Designing a minibinder against a Hymenobacter Knr4/Smi1-like protein

How can a small helical protein cover a surface that is oily in one place, exposed backbone in the next, and acidic at its edges? That was the problem posed by this site on a Knr4/Smi1-like domain-containing protein from Hymenobacter. Much of the site lay in loops, where a partner has to bury nonpolar side chains without leaving polar groups unsatisfied.

The target sequence was: MKAELITRLRRFLAQHKLFGGQPATEAQLAGAEQGLGVRFEADYRQFMALFGGSYVGVPVYGFNNCAMLPDTTVVGLTLDLRAAYRPQDRWPVLERSYVVSMTGSGDPIIINAQGLVVVFYHDCEQEDVLAATFQELIEQNLPD

The starting binder, 66 residues long, was: MESRKEKLERIAEIIKKIEGGEDFYKAFKKKLKKYSSSDDDDDDKLFYSLLDLLQALIMKLIKKNQ

The predicted pose of the binder on its target:
């Protein structure tokens, strides 16, 4: 992530201490990548290493989530959704992706193997690219 | 591990602690009573919609008190 965005995030989370999680350890990050069969996109990985699971205008699931979020990890959330979607092959890309957020309608937001941020609008079974990188997703949602 | 209802209740307690939040807390508790009826698909939609509502209310109350 750009140093400018990290500074904005630190300021926002200092002002709203209930919104920031705790830094993820390298063991947590590497264990999750192995358990999910993925490699975390660089900005998401850095975000977790700095802030953990945080609410930054959008819920970002990870590790050591803040009080504003459920305690569900990115591992638990991804595995639960893979299990729910697999029987009917609803969204095959999910098997090689990880769920970092959810919409207020229960639509999963993933990062795919190419590092794109993608939402699956589960009612119409249609996907849409929300951002080219995790950093871009955060820039679009972080309040001033 | 917390159940989904317990997670919503814990997060809702944040609203109760914010100045001006008591009426929102009471209104939210009424919505939460309906949560105990569950279908897997409807349960996901209901959970994430209530979670989104809580997070939006907390943001609104914090902004109002600044």
């Amino acid at each position: 992530m750009k140093a400018e965005l990290i500074t904005r995030l630190r300021r926002f989370l200092a002002q709203h201490k209930l919104f920031g999680g705790q830094p993820a350890t390298e063991a947590q990050l590497a264990g999750a990548e192995q358990g999910l069969g993925v490699r975390f996109e660089a900005d998401y990985r850095q975000f977790m290493a700095l802030f953990g699971g945080s609410y930054v205008g959008v819920p970002v699931y990870g590790f050591n989530n803040c009080a504003m979020l459920p305690d569900t990890t990115v591992v638990g959330l991804t595995l639960d959704l893979r299990a729910a979607y697999r029987p009917q092959d609803r969204w095959p890309v999910l098997e090689r992706s990880y769920v970092v957020s959810m919409t207020g309608s229960g639509d999963p937001i993933i990062i795919n193997a190419q590092g794109l941020v993608v939402v699956f609008y589960h009612d119409c079974e249609q996907e849409d690219v929300l951002a080219a990188t995790f950093q871009e997703l955060i820039e679009q949602n972080l309040p001033d | 591990m917390e159940s989904r209802k317990e997670k919503l209740e814990r997060i809702a307690e944040i609203i109760k602690k914010i100045e001006g939040g008591e009426d929102f807390y009471k209104a939210f508790k009424k919505k939460l009573k309906k949560y105990s009826s569950s279908d897997d698909d409807d349960d996901d939609k209901l959970f994430y919609s209530l979670l989104d509502l809580l997070q939006a209310l907390i943001m609104k109350l914090i902004k109002k008190n600044q």

Every structure and binding outcome here was predicted by computation, and none came from an assay.

In the starting model, the binder's first helix lay along the target loop from Ala67 to Thr72. Its third helix ran from target Asp123, past Met102 and Met68, to Phe19. A script chose the mutations, and each variant was built from and compared with the working design, meaning the best one so far.

1. The first variant combined Y48F and D52E in the third helix, where Tyr48 had rested on target Met102 and Gly106, and Asp52 on target Gly104. It scored far below the working design. No reliable binding pose emerged, so the cost of these two conservative mutations could not be traced to particular contacts.

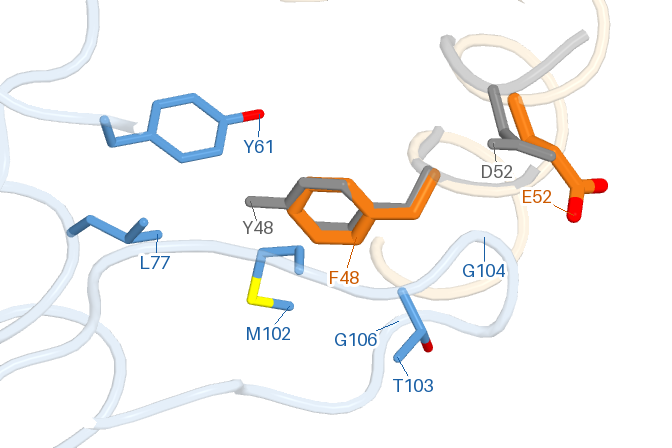
Y48F and D52E are overlaid on the earlier pose near target Met102 and Gly104, with old side chains gray, new ones orange and target residues blue. Here and below, any dashes link polar atoms that lie close in one sampled model; some don't hold up in repeat predictions, and the text doesn't count them.

2. Next came E2Q and I58R. Binder Glu2 had sat near the like charge of target Asp71, while Ile58 touched target Phe19 and Met68. The pair was predicted to be severely damaging, and the binder's placement became uncertain. A charge introduced between nonpolar residues may have outweighed any relief of repulsion.

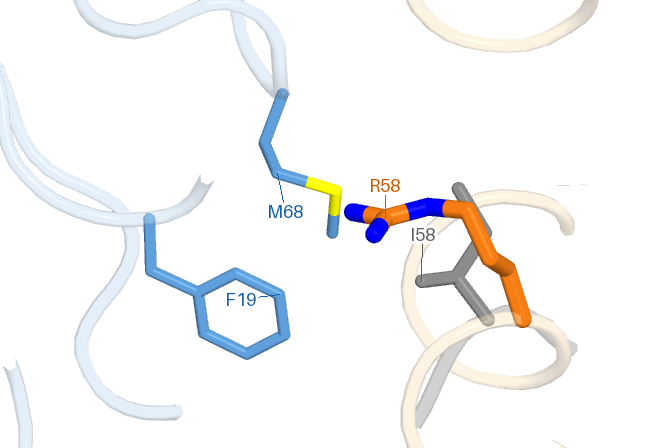
I58R is overlaid on the earlier pose beside target Phe19 and Met68.

3. K45Y and Y48F replaced the lysine that formed a salt bridge with target Asp123 and the tyrosine lying on target Met102 and Gly106. This variant was predicted to impair binding. It gave no dependable pose; losing the charge pair was a plausible cause, though inseparable from the mutation at position 48.

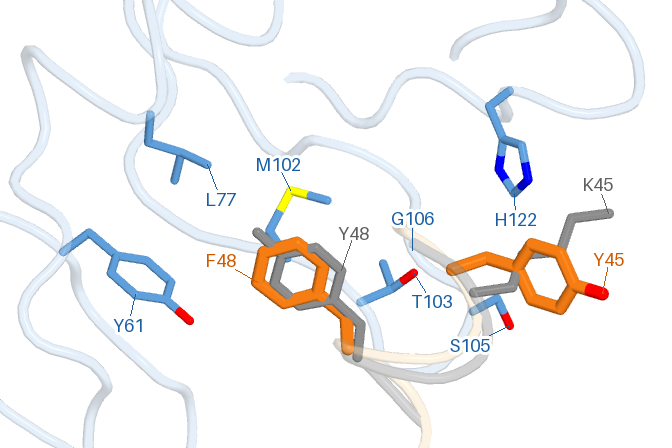
K45Y and Y48F are shown with target Met102, Gly106 and His122.

4. E2A removed the acid near target Asp71, and I14L reshaped a first-helix side chain that touched target Ala67. The result was computed to be highly unfavorable. Leucine branches differently from isoleucine and might have fitted less well, but without a settled pose this remained a guess.

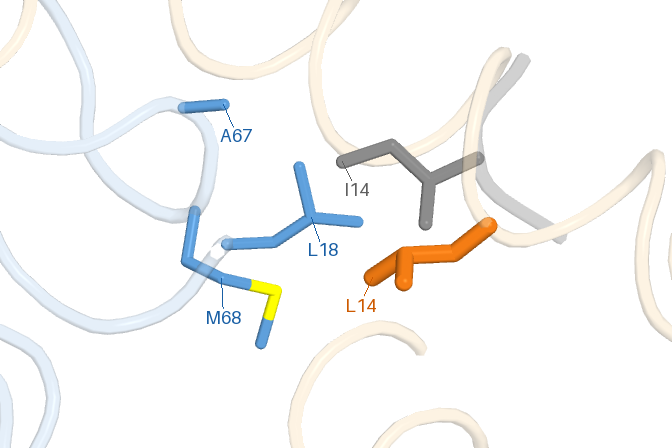
I14L is placed on the earlier pose near target Leu18, Ala67 and Met68.

5. I11L was paired with A27E. Ile11 had leaned on target Met68 and Leu69, whereas Ala27, in the second helix, had no lasting contact with the target. The variant scored far below the working design. The complex could not be modelled with confidence, and neither mutation could be singled out.

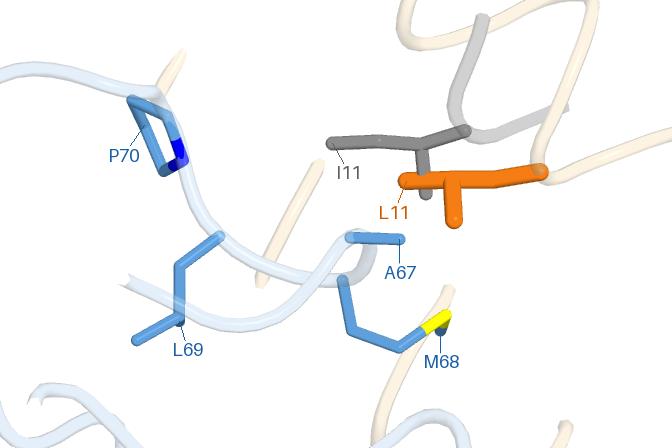
I11L is shown beside target Met68, Leu69 and Pro70.

6. I11V shortened the same isoleucine, while Q55L replaced a glutamine that lay against target Tyr55 and Met68 and hydrogen-bonded to the latter's backbone. Together they were predicted to diminish binding sharply. No clear pose remained. Leucine's side chain cannot make that hydrogen bond, which may have contributed.

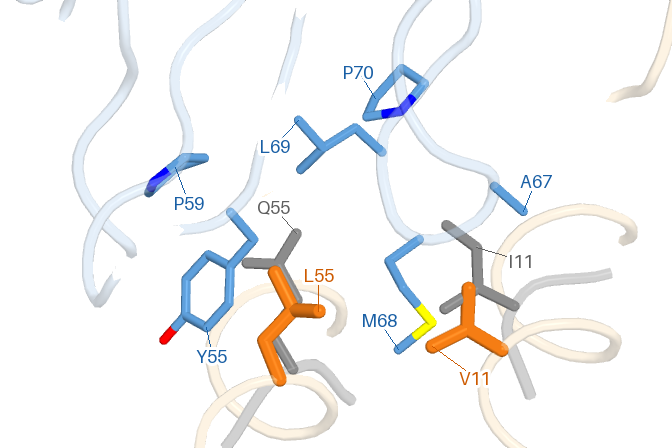
Q55L and I11V appear with target Tyr55, Met68 and Leu69.

7. This variant carried K7R, I14V, K45R and D52G. Lys7 had touched target Pro70 and hydrogen-bonded to Thr72; Ile14, Lys45 and Asp52 had met target Ala67, Asp123 and Gly104, respectively. The set was computed to be unfavorable, and its pose was doubtful. Glycine may have loosened the third helix, though any of the four could have mattered.

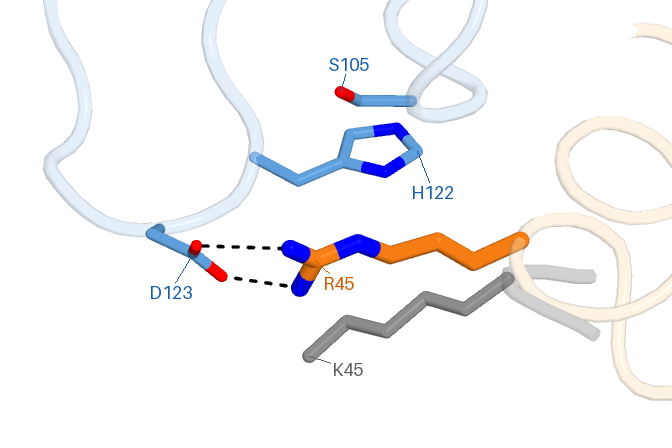
K45R is shown near target Ser105, His122 and Asp123.

8. K45S and Y48I changed the binder's partner for target Asp123 and its ring over target Met102 and Gly106. They were predicted to impair binding greatly. With no trustworthy structure to inspect, a reasonable inference was that giving up both a charge and a broad aromatic face weakened this end of the interface.

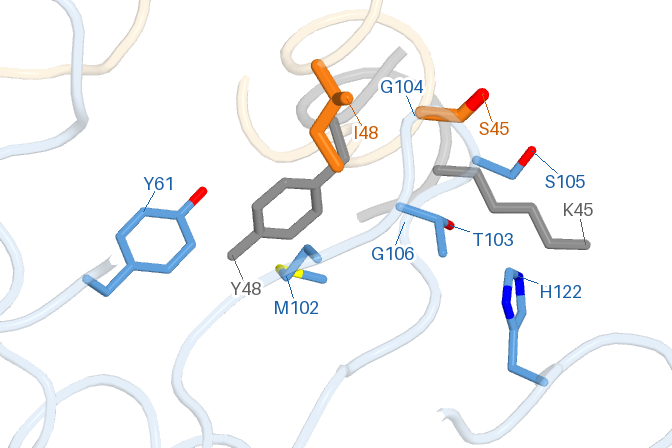
Y48I and K45S appear with target Met102, Gly106 and His122.

9. E2K and Q66V altered the two ends of the binder, where Glu2 lay near target Asp71 and Gln66 only grazed target His16. The variant scored far below the working design. Charge reversal might have been expected to attract the aspartate, but no convincing pose formed, and the original contacts did not explain the loss.

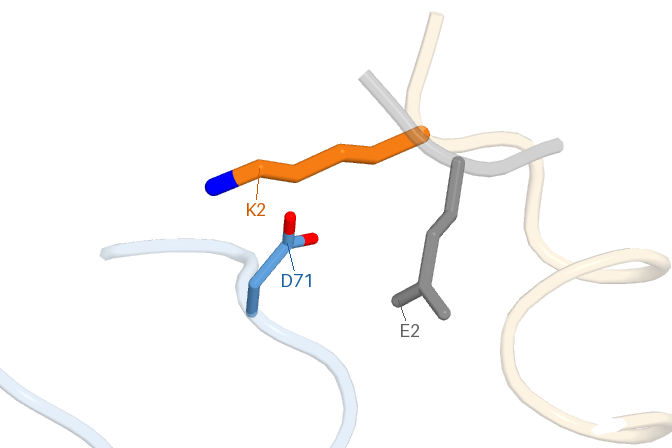
E2K is overlaid on the earlier pose near target Asp71.

10. E2L again replaced the acid near target Asp71, this time with L51E, at a leucine resting on target Pro70. The combination was predicted to be very damaging, and the binding geometry was unresolved. Pressing a carboxylate against a proline ring would probably cost hydration with little in return.

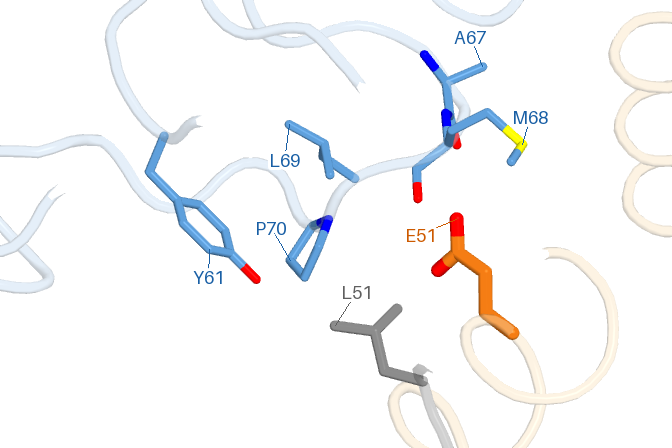
L51E is placed on the earlier pose beside target Tyr61 and Pro70.

11. E2D shortened the acid near target Asp71, and F47D replaced a phenylalanine that just brushed target Pro70. These were computed to be strongly unfavorable, with no well-defined pose. So faint a contact hardly explained the result; perhaps the phenylalanine supported the binder's own fold.

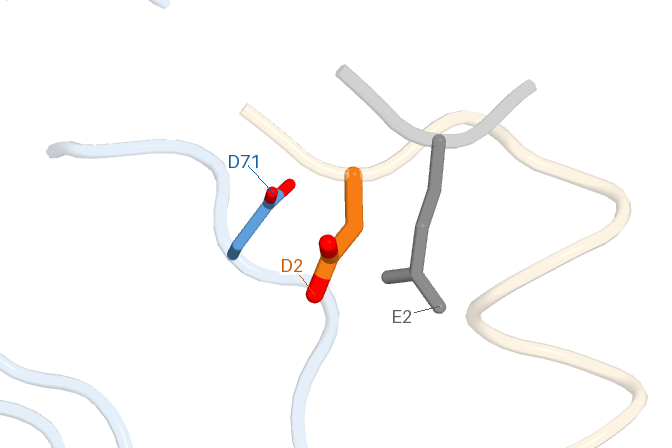
E2D is overlaid on the earlier pose next to target Asp71.

12. K45R, L46A, Y48W and Q66D came together. Lys45 had paired with target Asp123 and Tyr48 had covered target Met102 and Gly106, while Leu46 made no consistent contact and Gln66 skimmed target His16. The variant was predicted to improve binding and became the working design. Arg45 kept the salt bridge, and Trp48 kept the tyrosine's contacts while reaching target Tyr61 and Leu77. Ala46 and Asp66 added no contacts. Preserving both a cation and an aromatic ring probably suited this region, but the gain could not be assigned to one mutation.

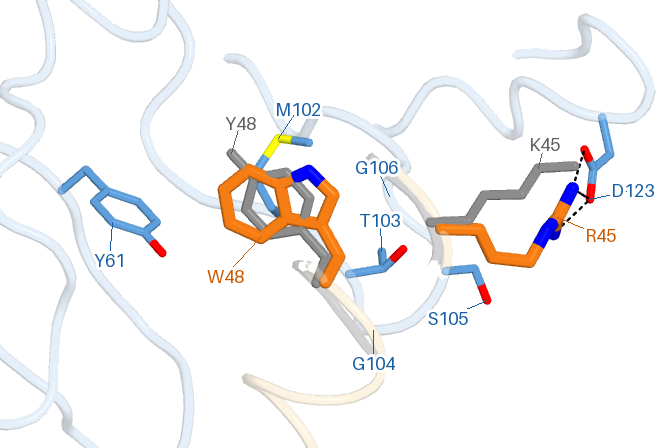
Y48W and K45R are shown with target Tyr61, Met102 and Asp123.

13. On this new background, K63L replaced a lysine with no stable target contact, and D66Q restored glutamine at the fringe of target His16. The pair was predicted to diminish binding greatly. The binder could no longer be placed reliably, and the sparse earlier contacts offered no explanation.

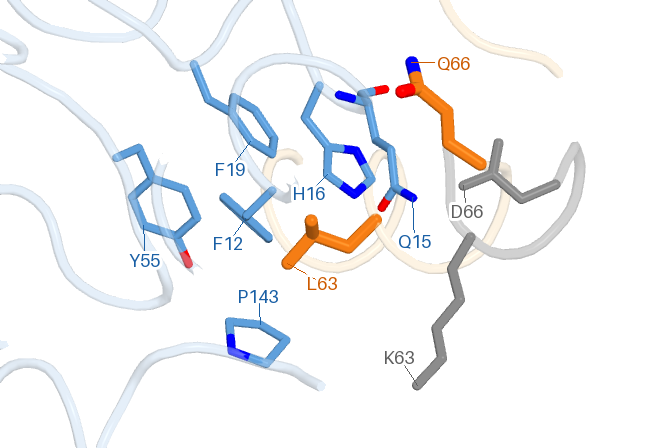
K63L and D66Q appear near target Phe12, His16 and Pro143.

14. M59F and I62V lay toward the end of the third helix, where Met59 touched target Phe19 and Tyr55, and Ile62 touched target His16 and Phe19. They were predicted to be tolerated, with no clear change, and were not kept. Phe59 additionally reached target Phe12 and Pro143, and Val62 retained the isoleucine's partners. However, binder Arg10 lost its hydrogen bond to the backbone of target Leu69, and binder Ile58 parted from target Phe19. Gains and losses may have cancelled.

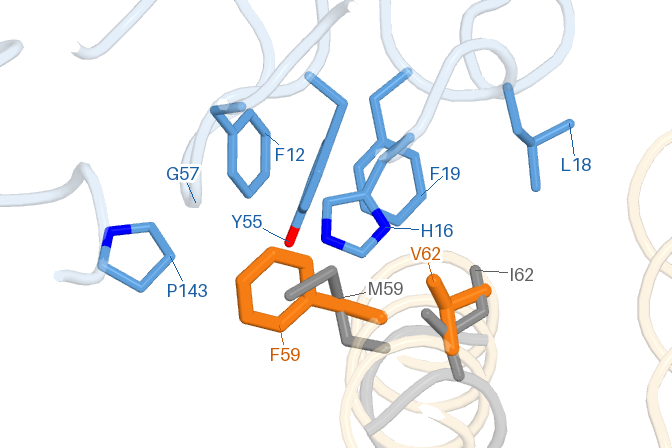
M59F and I62V are shown among target Phe12, His16, Phe19 and Tyr55.

15. M59F was then combined with K63L, changing the methionine on target Phe19 and Tyr55 and the unengaged lysine one turn along. This was predicted to be advantageous, and both mutations were carried forward. Phe59 nestled among target Phe12, Phe19, Tyr55, Gly57 and Pro143. Leu63 settled against target His16, to which binder Asp66 now hydrogen-bonded, although binder Gln55 and Ile58 lost packing against target Met68 and Phe19, respectively. Since each mutation had appeared before without a gain, the two may have worked jointly to cover this aromatic patch.

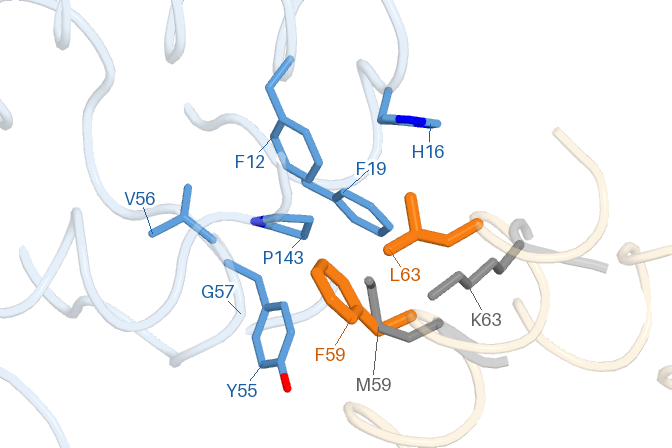
M59F and K63L appear with target Phe12, His16, Phe19 and Pro143.

16. I11Y and L51I changed the binder residues lying on target Met68 and Pro70, respectively. The variant scored far below the working design. Yet both contacts survived, and Tyr11 added hydrogen bonds to the backbone of target Met68 and Leu69, while binder Ile14 lost touch with target Ala67. These changes did not explain so large a drop, a reminder that extra hydrogen bonds need not mean a better design.

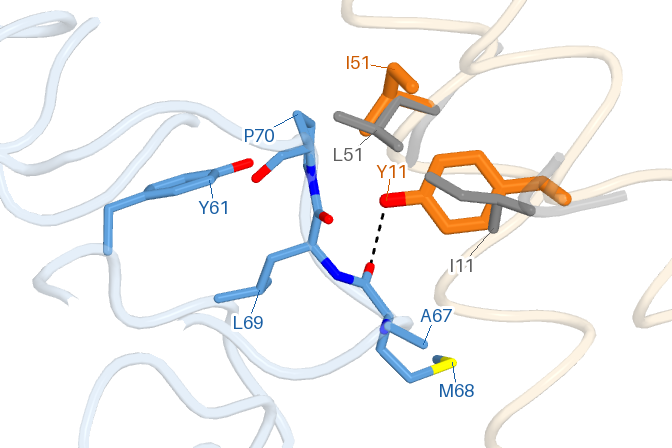
I11Y and L51I are shown along target Met68, Leu69 and Pro70.

17. K7T and I11L both fell in the first helix. By now Lys7 touched target Pro70 and formed a salt bridge with Asp71, and Ile11 rested on target Met68. The pair was predicted to boost binding and joined the working design. Thr7 stayed on target Pro70 without the salt bridge, and Leu11 stayed on target Met68. Elsewhere, binder Glu2 gained a backbone hydrogen bond to target Asp71, Arg45 hydrogen-bonded to target His122, and Phe59 reached target Val56, while Ile14 left target Ala67. Such scattered changes suggested a small reseating of the whole binder. I11L had also appeared in variant 5, so its companions evidently mattered.

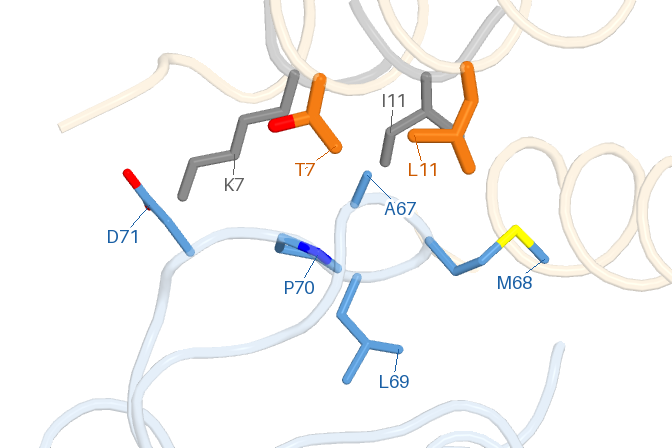
I11L and K7T appear beside target Met68, Pro70 and Asp71.

18. S49A, L51Q, I58G and F59Y spanned the third helix. Ser49 had shared a backbone hydrogen bond with target Gly104, Leu51 and Ile58 had touched target Pro70 and Met68, and Phe59 had filled the patch around target Phe19. The set was computed to be highly unfavorable and yielded no credible pose. Stripping away nonpolar surface and putting glycine in a helix were both plausible causes.

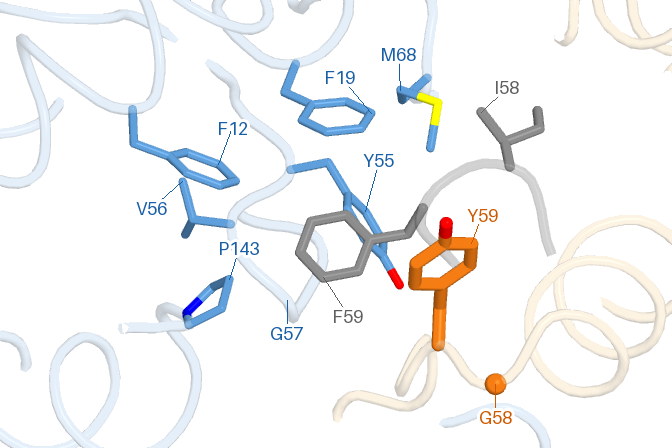
F59Y and I58G are overlaid on the earlier pose near target Phe19, Tyr55 and Met68.

19. W48Y and D66Q restored two starting residues. Trp48 had covered target Leu77, Met102 and Gly106, and Asp66 had hydrogen-bonded to target His16. The variant scored about level with the working design, which was retained. Tyr48 no longer reached target Leu77, and Arg45 lost its bond to target His122, but Gln66 both bonded to and lay against target His16. Either ring apparently served here, unless the two mutations offset each other.

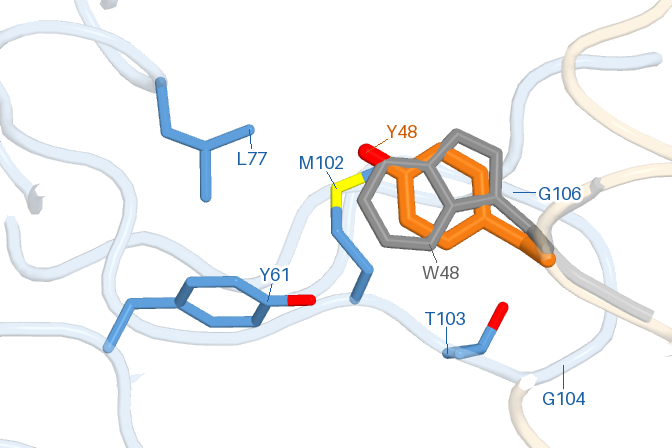
W48Y is shown with target Leu77, Met102 and Gly106.

The best design overall was variant 17, which scored far above the start and carried K7T, I11L, K45R, L46A, Y48W, M59F, K63L and Q66D. Its interface was predicted with confidence.

Its sequence was: MESRKETLERLAEIIKKIEGGEDFYKAFKKKLKKYSSSDDDDDDRAFWSLLDLLQALIFKLILKND

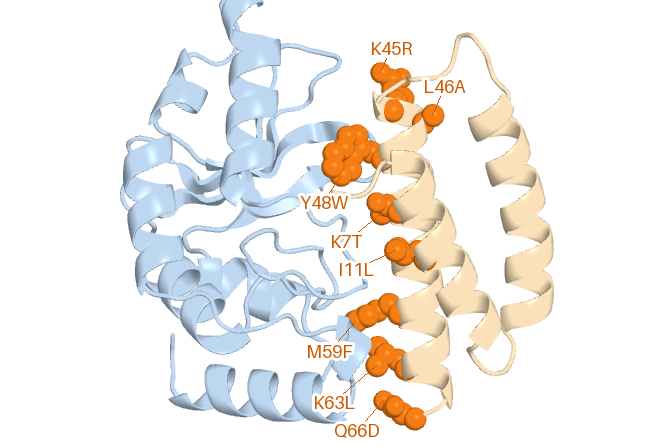
The whole final complex shows the target in pale blue and the binder in pale orange, with side chains that differ from the start as orange spheres.

So what did this target want from a binder? The predictions favored nonpolar cover for the patch around target Phe12, His16, Phe19 and Tyr55, supplied by binder Phe59 and Leu63 together, alongside Ile62. At the other end of that helix, they favored a cation at position 45, facing target Asp123, and tryptophan or tyrosine at 48, over target Met102. Along the target loop bearing Met68 and Pro70, they favored binder Thr7 paired with Leu11, and aliphatic side chains at 51 and 58. Binder Arg10, Ser49 and Gln55 supplied hydrogen bonds to exposed target backbone, though none was tested alone.

The predictions disfavored variants that put polar or charged residues at binder positions 51 or 58, glycine in the third helix, or leucine at 55, as well as those that removed the cation at 45 or put phenylalanine or isoleucine at 48. Every variant replacing binder Glu2 also fared badly, despite its acidic neighbor on the target. Because mutations always came in groups, these preferences are best read as applying to combinations of side chains.